Researcher: The target is a nuclear transport factor 2 family protein from Nocardia, and the binder is a nanobody.

Target: MNSPDDPTTVVLRYIDAFNNADPNAMAALCADPMQILDGMSPHVWHGPTASEDWWRDVQKEGERTGASGYHIAAGRPRHAEVSDNHAYVVVPATMTVDLQGKRVTQTGSIFTVALGKFETQWQLTAWAWTKGA

Starting design: QVQLVESGGGLVQAGGSLRLSCAASGLSDNTVIYGWFRQAPGKEREFVAAIILVWFTEYADSVKGRFTISRDNSKNTQYLQMNSLKPEDTAVYYCAAGTTYEEDLLKAINYWGQGTQVTVSS

In silico complex, binder last:
């Protein structure tokens, strides 16, 4: 009837875990190792703890600037392709953040994700965040 | 003491390009806005472009697609790449920085540069 673990569903669960401030749930959806490309310095995280390392750096940036309450609203997947044990998913996104008591919104961002199938489970092997305007 | 020093202004023909630079010193670690504003003779200072935090970039509608703001954090320098310049882009361009966010970005600016003249001839 349905597939609770298809690649697009896994990507949306990663976003939901992020929105719930649950780095352990995020990490559980990632392969070992995995890679992240993001606009925050140092721009690349890789290895078995890349998702946790990225999360920690987001929190450090928030402490520096007074930013908190990060939220990603996922749009309809723009592209989803599955080929054997590999997948490629592209999701448009809107990010909001609380900055010093005010809500800042950026539209037009793109979340691009590569996944691999390991045993019966799809896991994130890489993602990139393309900053919107 | 915070200093913002613009450079790269000048005279350019319509359709041409310029790159402005702004070297900053003394900015605090809690700087959250890096921006460019401009002011034409007889007009109010207007927003051009800003980086808010490390994730957000905003542009005025009149420059979107033609101008790009960027920043080199290691040099405390921000840039404005201006392409496809038009005579209406003629103005003094000001580098700006702020430590407090306001939806009206002009009100959020704590520090201003001295300005650099950009003149676009037809």

How does it sit?

Modeller: All structures and binding outcomes here are computed predictions, with nothing measured in an assay. Numbering runs sequentially along each chain, rather than by an antibody scheme.

The binder's CDR2 lies between a target helix, carrying Glu61 and Thr65, and target strands carrying Met95, Val97 and Val104. Its Leu53, Val54, Trp55 and Phe56 make mostly hydrophobic contacts there. In CDR1, Asp29 and Val32 meet the helix. In CDR3, Tyr101 rests on the target's Leu99, Lys102 and Val104, and Glu102 forms a salt bridge with that lysine.

Researcher: Is binding lost with T57S, in CDR2?

Modeller: No, it's predicted to be preserved. The binder's Thr57 only grazes the target's Gln106 and C-terminal tail. Serine keeps the hydroxyl, makes a backbone hydrogen bond to Gln106 and also bonds to the target's Lys131. Those bonds bring no clear gain, so the baseline keeps threonine.

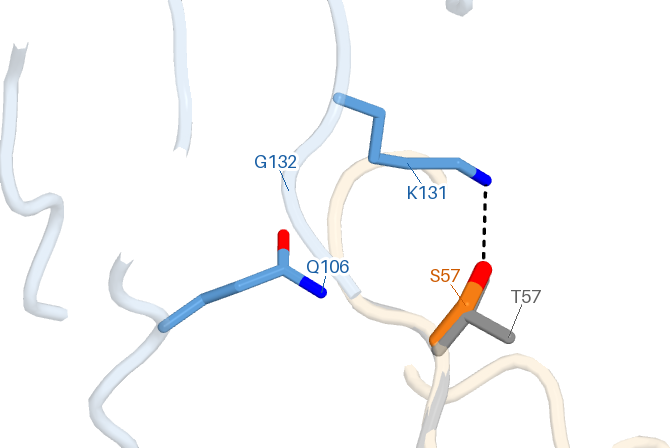
T57S near the target's Gln106, Lys131 and Gly132, with the old side chain gray, the new one orange and target residues blue. These views use one predicted model apiece and draw its polar contacts as dashes; only those that persist from model to model count as bonds in the text.

Researcher: Is binding diminished in the V32N mutant?

Modeller: Yes, predicted binding is diminished. Val32, in CDR1, rests against the target's Thr65, whereas the asparagine mutant has no reliable placement on the target. A polar amide may be a poor substitute for that small hydrophobic contact. Valine stays.

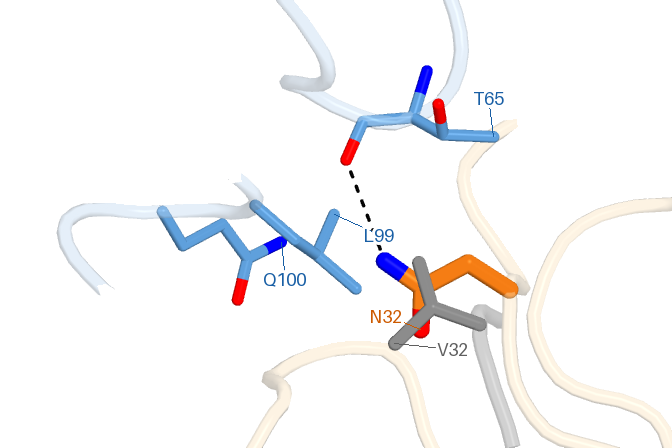
V32N beside the target's Thr65, Leu99 and Gln100.

Researcher: How would F56Y change the interaction?

Modeller: It would weaken it greatly, according to the prediction. The binder's Phe56 lies across the target's Met95, Val97, Val104, Thr105 and Gln106. With tyrosine, no convincing complex emerges. The only addition is a hydroxyl, so I infer that the site lacks room or a bonding partner for it. The baseline is unchanged.

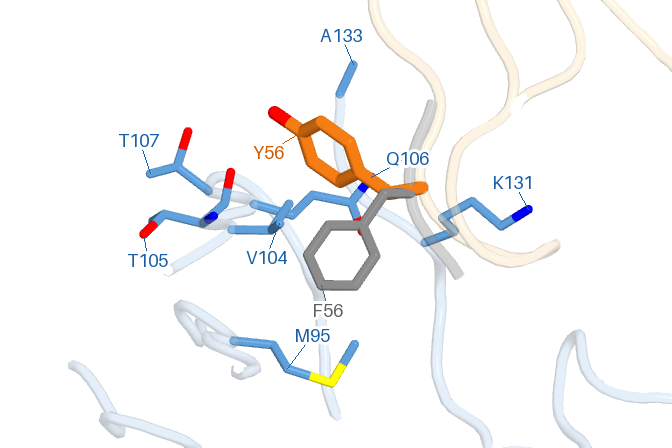
F56Y overlaid on the earlier pose, near the target's Met95, Val104 and Gln106.

Researcher: Does W55R render the binder less effective?

Modeller: Yes, far less effective in the prediction. The binder's Trp55 contacts the target's Met40, Glu61, Tyr70 and Met95, with a backbone hydrogen bond to Gln106. The arginine mutant can't be placed with confidence. A flexible, charged chain probably can't replace a broad ring among these largely hydrophobic neighbours, even with a glutamate nearby. Tryptophan stays.

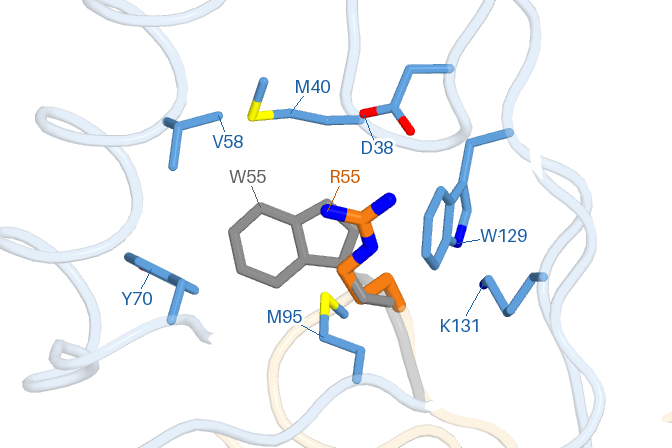
W55R overlaid on the earlier pose, near the target's Met40, Tyr70 and Met95.

Researcher: Should T100I go into the affinity-maturation round?

Modeller: It's optional; predicted binding seems unaffected. Threonine and isoleucine at this CDR3 position both just brush the target's Gln100, so extra hydrophobic surface apparently finds little to cover. It isn't carried forward.

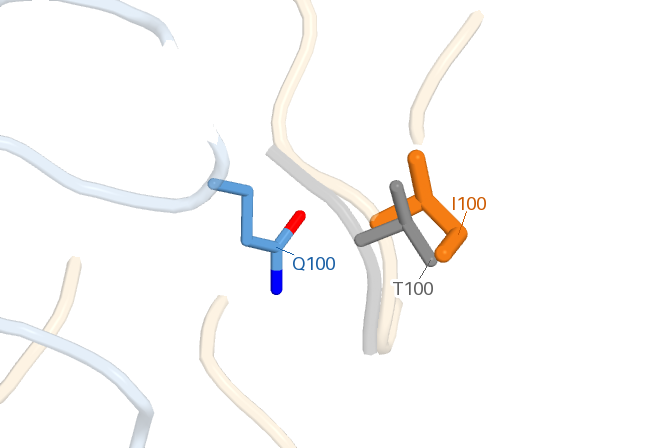
T100I beside the target's Gln100.

Researcher: Does L53I leave binding intact?

Modeller: Yes, and it's predicted to improve it. The binder's Leu53 touches the target's Thr65, Ala67 and Leu99. Isoleucine keeps Thr65 and Leu99 but gives up Ala67, and the binder's Trp55 loses contact with the target's Glu61. Those losses don't explain a gain, though branching nearer the backbone may suit the loop's shape. This becomes the baseline.

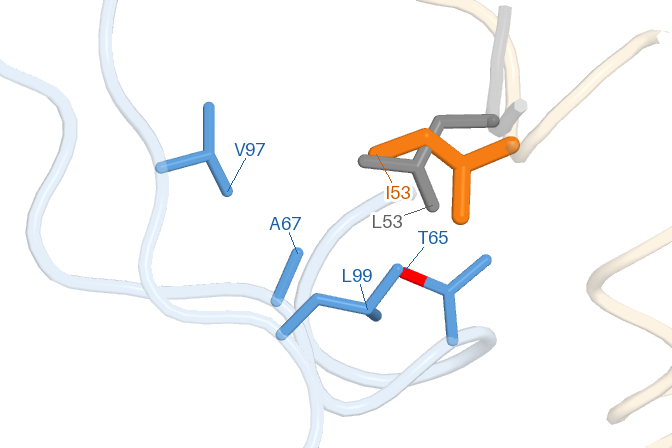
L53I among the target's Thr65, Ala67, Val97 and Leu99.

Researcher: Is binding lost with I52T?

Modeller: Yes, predicted binding declines. Ile52, in CDR2, only skims the target's Leu99. Threonine has no consistent contact, and the binder adopts a different pose. Perhaps isoleucine's hydrophobic bulk supports the loop, since so faint a contact hardly accounts for the change. Isoleucine stays.

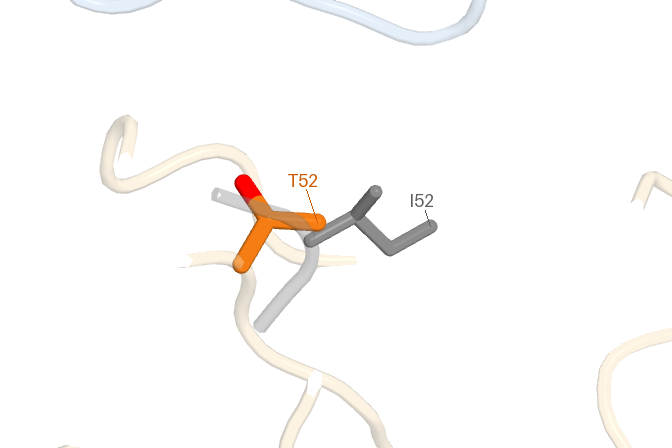
I52T with the old binder overlaid on the new pose and no target residue close enough to draw.

Researcher: Is binding diminished in the mutant with E58K and A108S?

Modeller: No; the prediction has it enhanced. Glu58, in CDR2, has no stable contact, whereas lysine hydrogen-bonds to the backbone of the target's Thr105. Its amine can donate to a backbone carbonyl, which glutamate's carboxylate cannot. CDR3 position 108 makes no lasting contact as alanine or serine. Lysine is the likelier contributor, but neither mutation is tested alone. Both join the baseline.

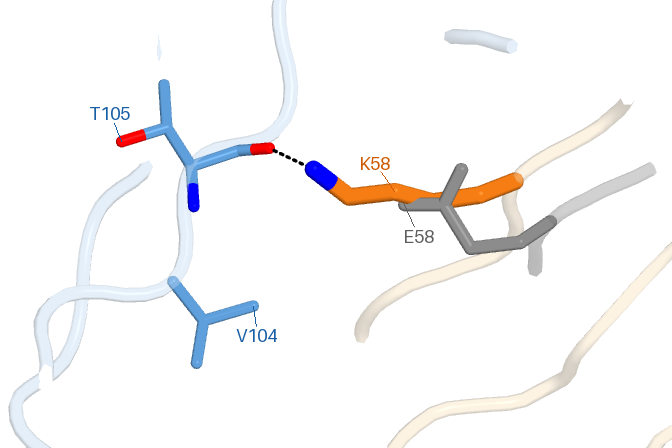
E58K beside the target's Val104 and Thr105.

Researcher: How would V32P with V54S change the interaction?

Modeller: The pair is predicted to strengthen it. The binder's Val54 rests on the target's Met40 and Glu61. Serine instead hydrogen-bonds to Glu61, a natural partner for a hydroxyl, and keeps the backbone bond to the target's Lys131. Proline gives up valine's contact with the target's Thr65 and lightly touches its Leu99 and Gln100, perhaps also stiffening CDR1. The binder's Asn30 now reaches the target's Arg64, and its Trp55 reaches the target's Val97. The credit can't be divided, and both mutations enter the baseline.

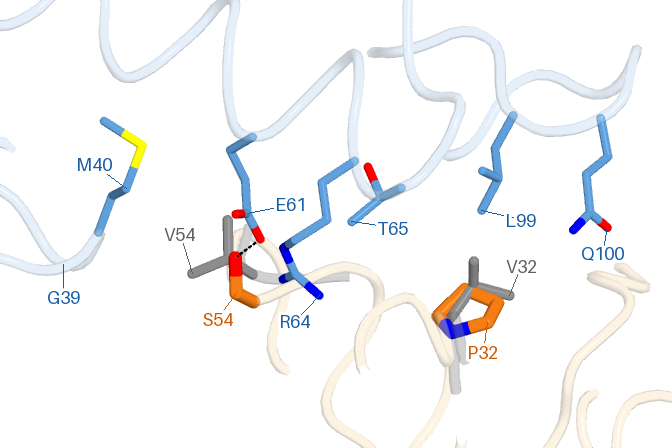
V54S and V32P near the target's Met40, Glu61, Thr65 and Leu99.

Researcher: Does P32M render the binder less effective?

Modeller: Yes, it's predicted to be less effective. Methionine presses on the target's Thr65, Leu99 and Gln100, and the binder's Thr31 and Ser54 gain backbone bonds to the target helix. However, the binder's Asn30 leaves the target's Arg64, and its Ile52 leaves the target's Val104. A long, flexible side chain may unsettle the loops, so touching more of the target needn't help. Proline stays.

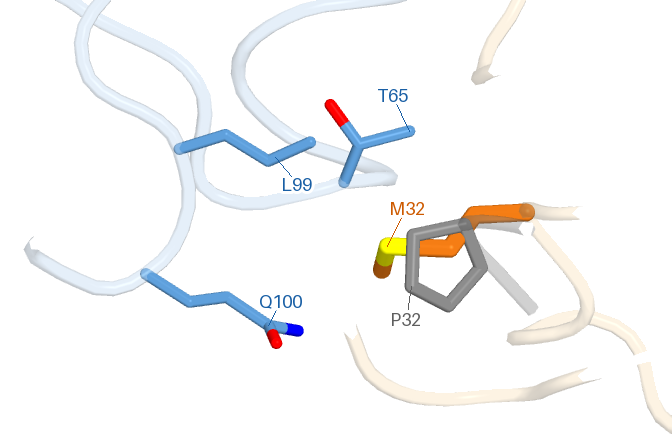
P32M beside the target's Thr65, Leu99 and Gln100.

Researcher: Should I53L with T99V go into the affinity-maturation round?

Modeller: No; the pair seems to undermine predicted binding badly. Leucine regains the target's Ala67, and valine in CDR3 keeps threonine's backbone bond to the target's Gln100. But the binder's Ser54 loses its backbone bond to the target's Lys131, and its Trp55 loses the target's Val58. This fits the earlier preference for isoleucine, although removing the hydroxyl of the binder's Thr99 may also matter. Neither is kept.

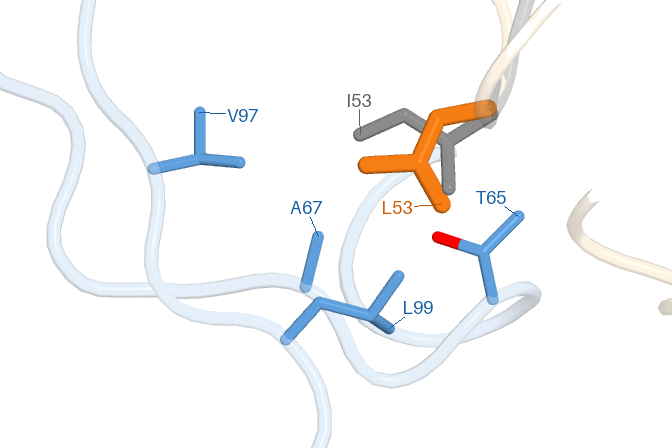
I53L among the target's Thr65, Ala67, Val97 and Leu99.

Researcher: Does F56Y with Y101I leave binding intact?

Modeller: No, it severely impairs predicted binding. In the baseline, Phe56 covers the target's strands while Tyr101 lies on the target's Leu99, Lys102 and Val104. Changing both leaves no dependable pose. F56Y already has that effect alone, so this says little about isoleucine. The baseline stands.

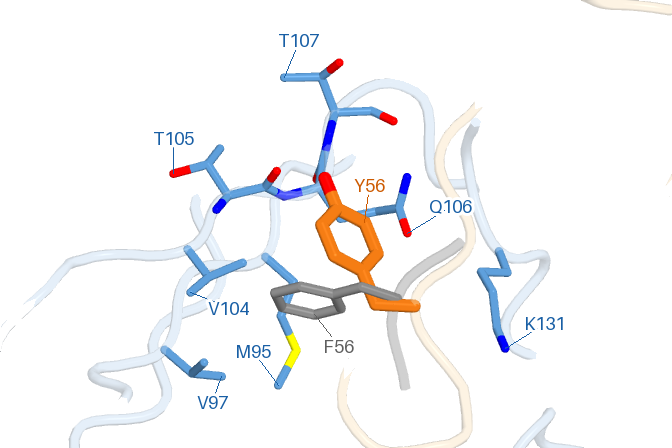
F56Y overlaid on the earlier pose, near the target's Met95, Val97 and Val104.

Researcher: Is binding lost with S54N and T99R?

Modeller: Yes, predicted binding declines sharply. Asparagine retains serine's bonds to the target's Glu61 and Lys131, and arginine retains the backbone bond to the target's Gln100. Yet the binder's Trp55 comes away from the target's Glu61, Tyr70 and Val97. Either larger side chain might be keeping that ring from seating properly. Both are dropped.

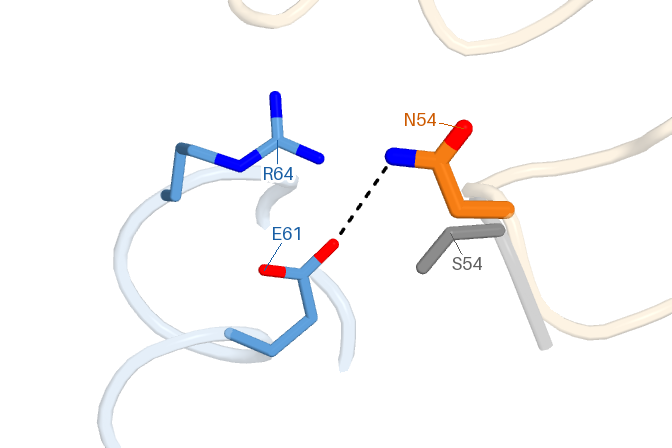
S54N beside the target's Glu61 and Arg64.

Researcher: Is binding diminished in the mutant with T57D and Y101K?

Modeller: Yes, heavily diminished in the prediction, with no trustworthy pose. In the current baseline, Thr57 bonds to the target's Gln106 and Lys131, and aspartate replaces its hydroxyl with a charge. Lysine removes the ring of the binder's Tyr101 and would put a positive charge near the target's Lys102. Either could be responsible, and neither is kept.

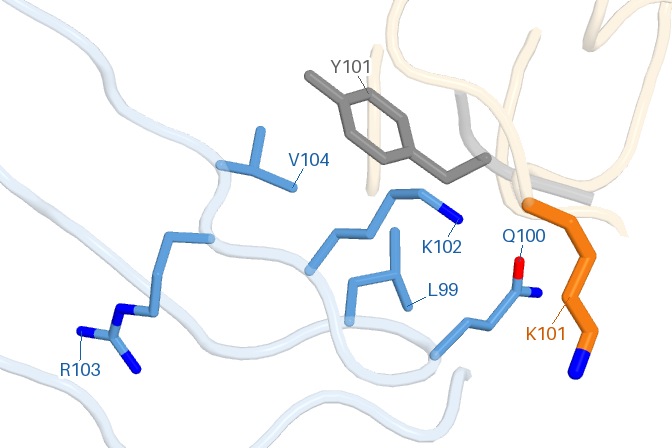
Y101K overlaid on the earlier pose, near the target's Leu99, Lys102 and Val104.

Researcher: How would W55Q with Y101M change the interaction?

Modeller: It's expected to weaken it greatly. The baseline's Trp55 packs against the target's Met40, Val58, Glu61, Gly62, Tyr70 and Val97, while glutamine offers only backbone bonds to the target's Gln106 and Lys131. Methionine stays on the target's Leu99 and Lys102 but misses its Val104. The binder also loses the Ser54 bond to the target's Glu61 and the Glu102 salt bridge. Lost aromatic packing is a plausible cause, though the mutations can't be separated. The baseline holds.

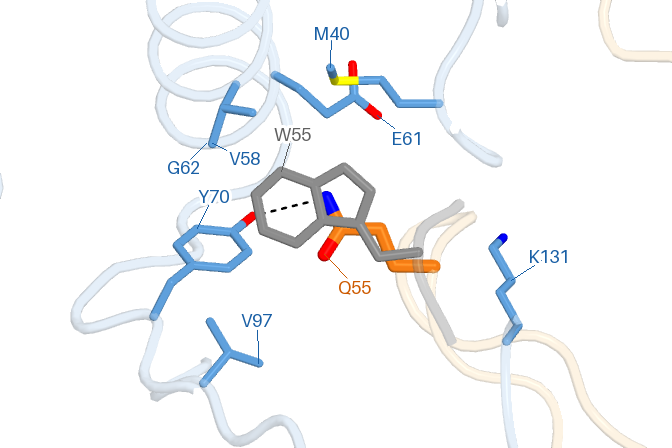
W55Q near the target's Met40, Val58, Glu61, Tyr70 and Val97.

Researcher: Does F56I with Y101M render the binder less effective?

Modeller: Yes, much less effective, as predicted. Isoleucine keeps the target's Met95, Val104 and Gln106 but misses Thr96, Val97 and Thr105, which phenylalanine reaches. Methionine loses the target's Lys102 and Val104. The binder's Trp55 slips off the target's Met40 and Val58, and the salt bridge again disappears. Hydrophobicity alone apparently can't replace both flat rings. Neither mutation is kept.

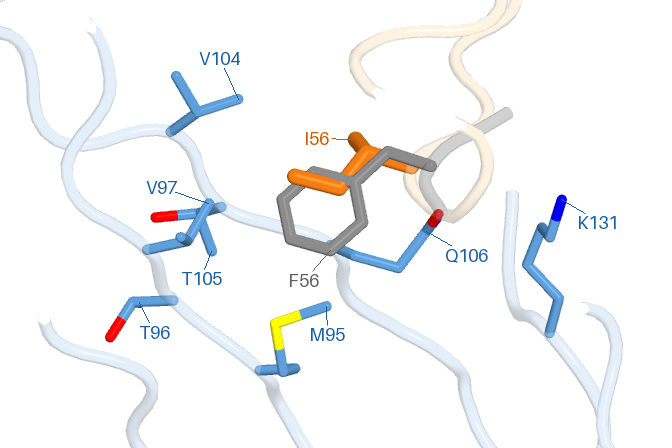
F56I near the target's Met95, Val97, Val104 and Gln106.

Researcher: Which design comes out best?

Modeller: The baseline carrying V32P, L53I, V54S, E58K and A108S. It's predicted to bind far better than the start, with moderate confidence in the modelled interface.

Final design: QVQLVESGGGLVQAGGSLRLSCAASGLSDNTPIYGWFRQAPGKEREFVAAIIISWFTKYADSVKGRFTISRDNSKNTQYLQMNSLKPEDTAVYYCAAGTTYEEDLLKSINYWGQGTQVTVSS

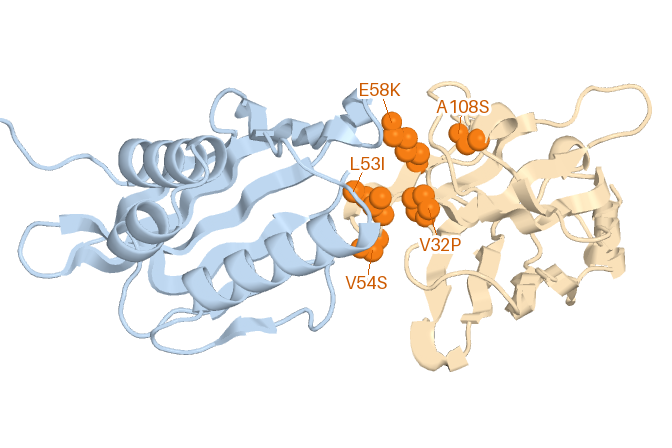
The final complex, with the target pale blue, the binder pale orange and side chains that differ from the start as orange spheres.

Researcher: What does this target want from a binder?

Modeller: The predictions favor an aromatic core in CDR2, with Trp55 against the target's helix, Met40 and Tyr70, and Phe56 across its strands. Around that core, they favor hydrophobic isoleucines at binder positions 52 and 53, and a small hydroxyl at 57. Ser54 facing the target's Glu61, Lys58 reaching the target's Thr105 backbone, and a compact proline at binder position 32 also look favorable, though each arrives as part of a pair. In CDR3, they support keeping Thr99, Tyr101 and the Glu102 salt bridge, but the first two only change alongside other mutations and the last is never mutated.

They argue against arginine at binder position 55, an added hydroxyl at 56, threonine at 52, and asparagine or methionine at 32. Added contacts or preserved hydrogen bonds don't appear to make up for disturbing the aromatic packing.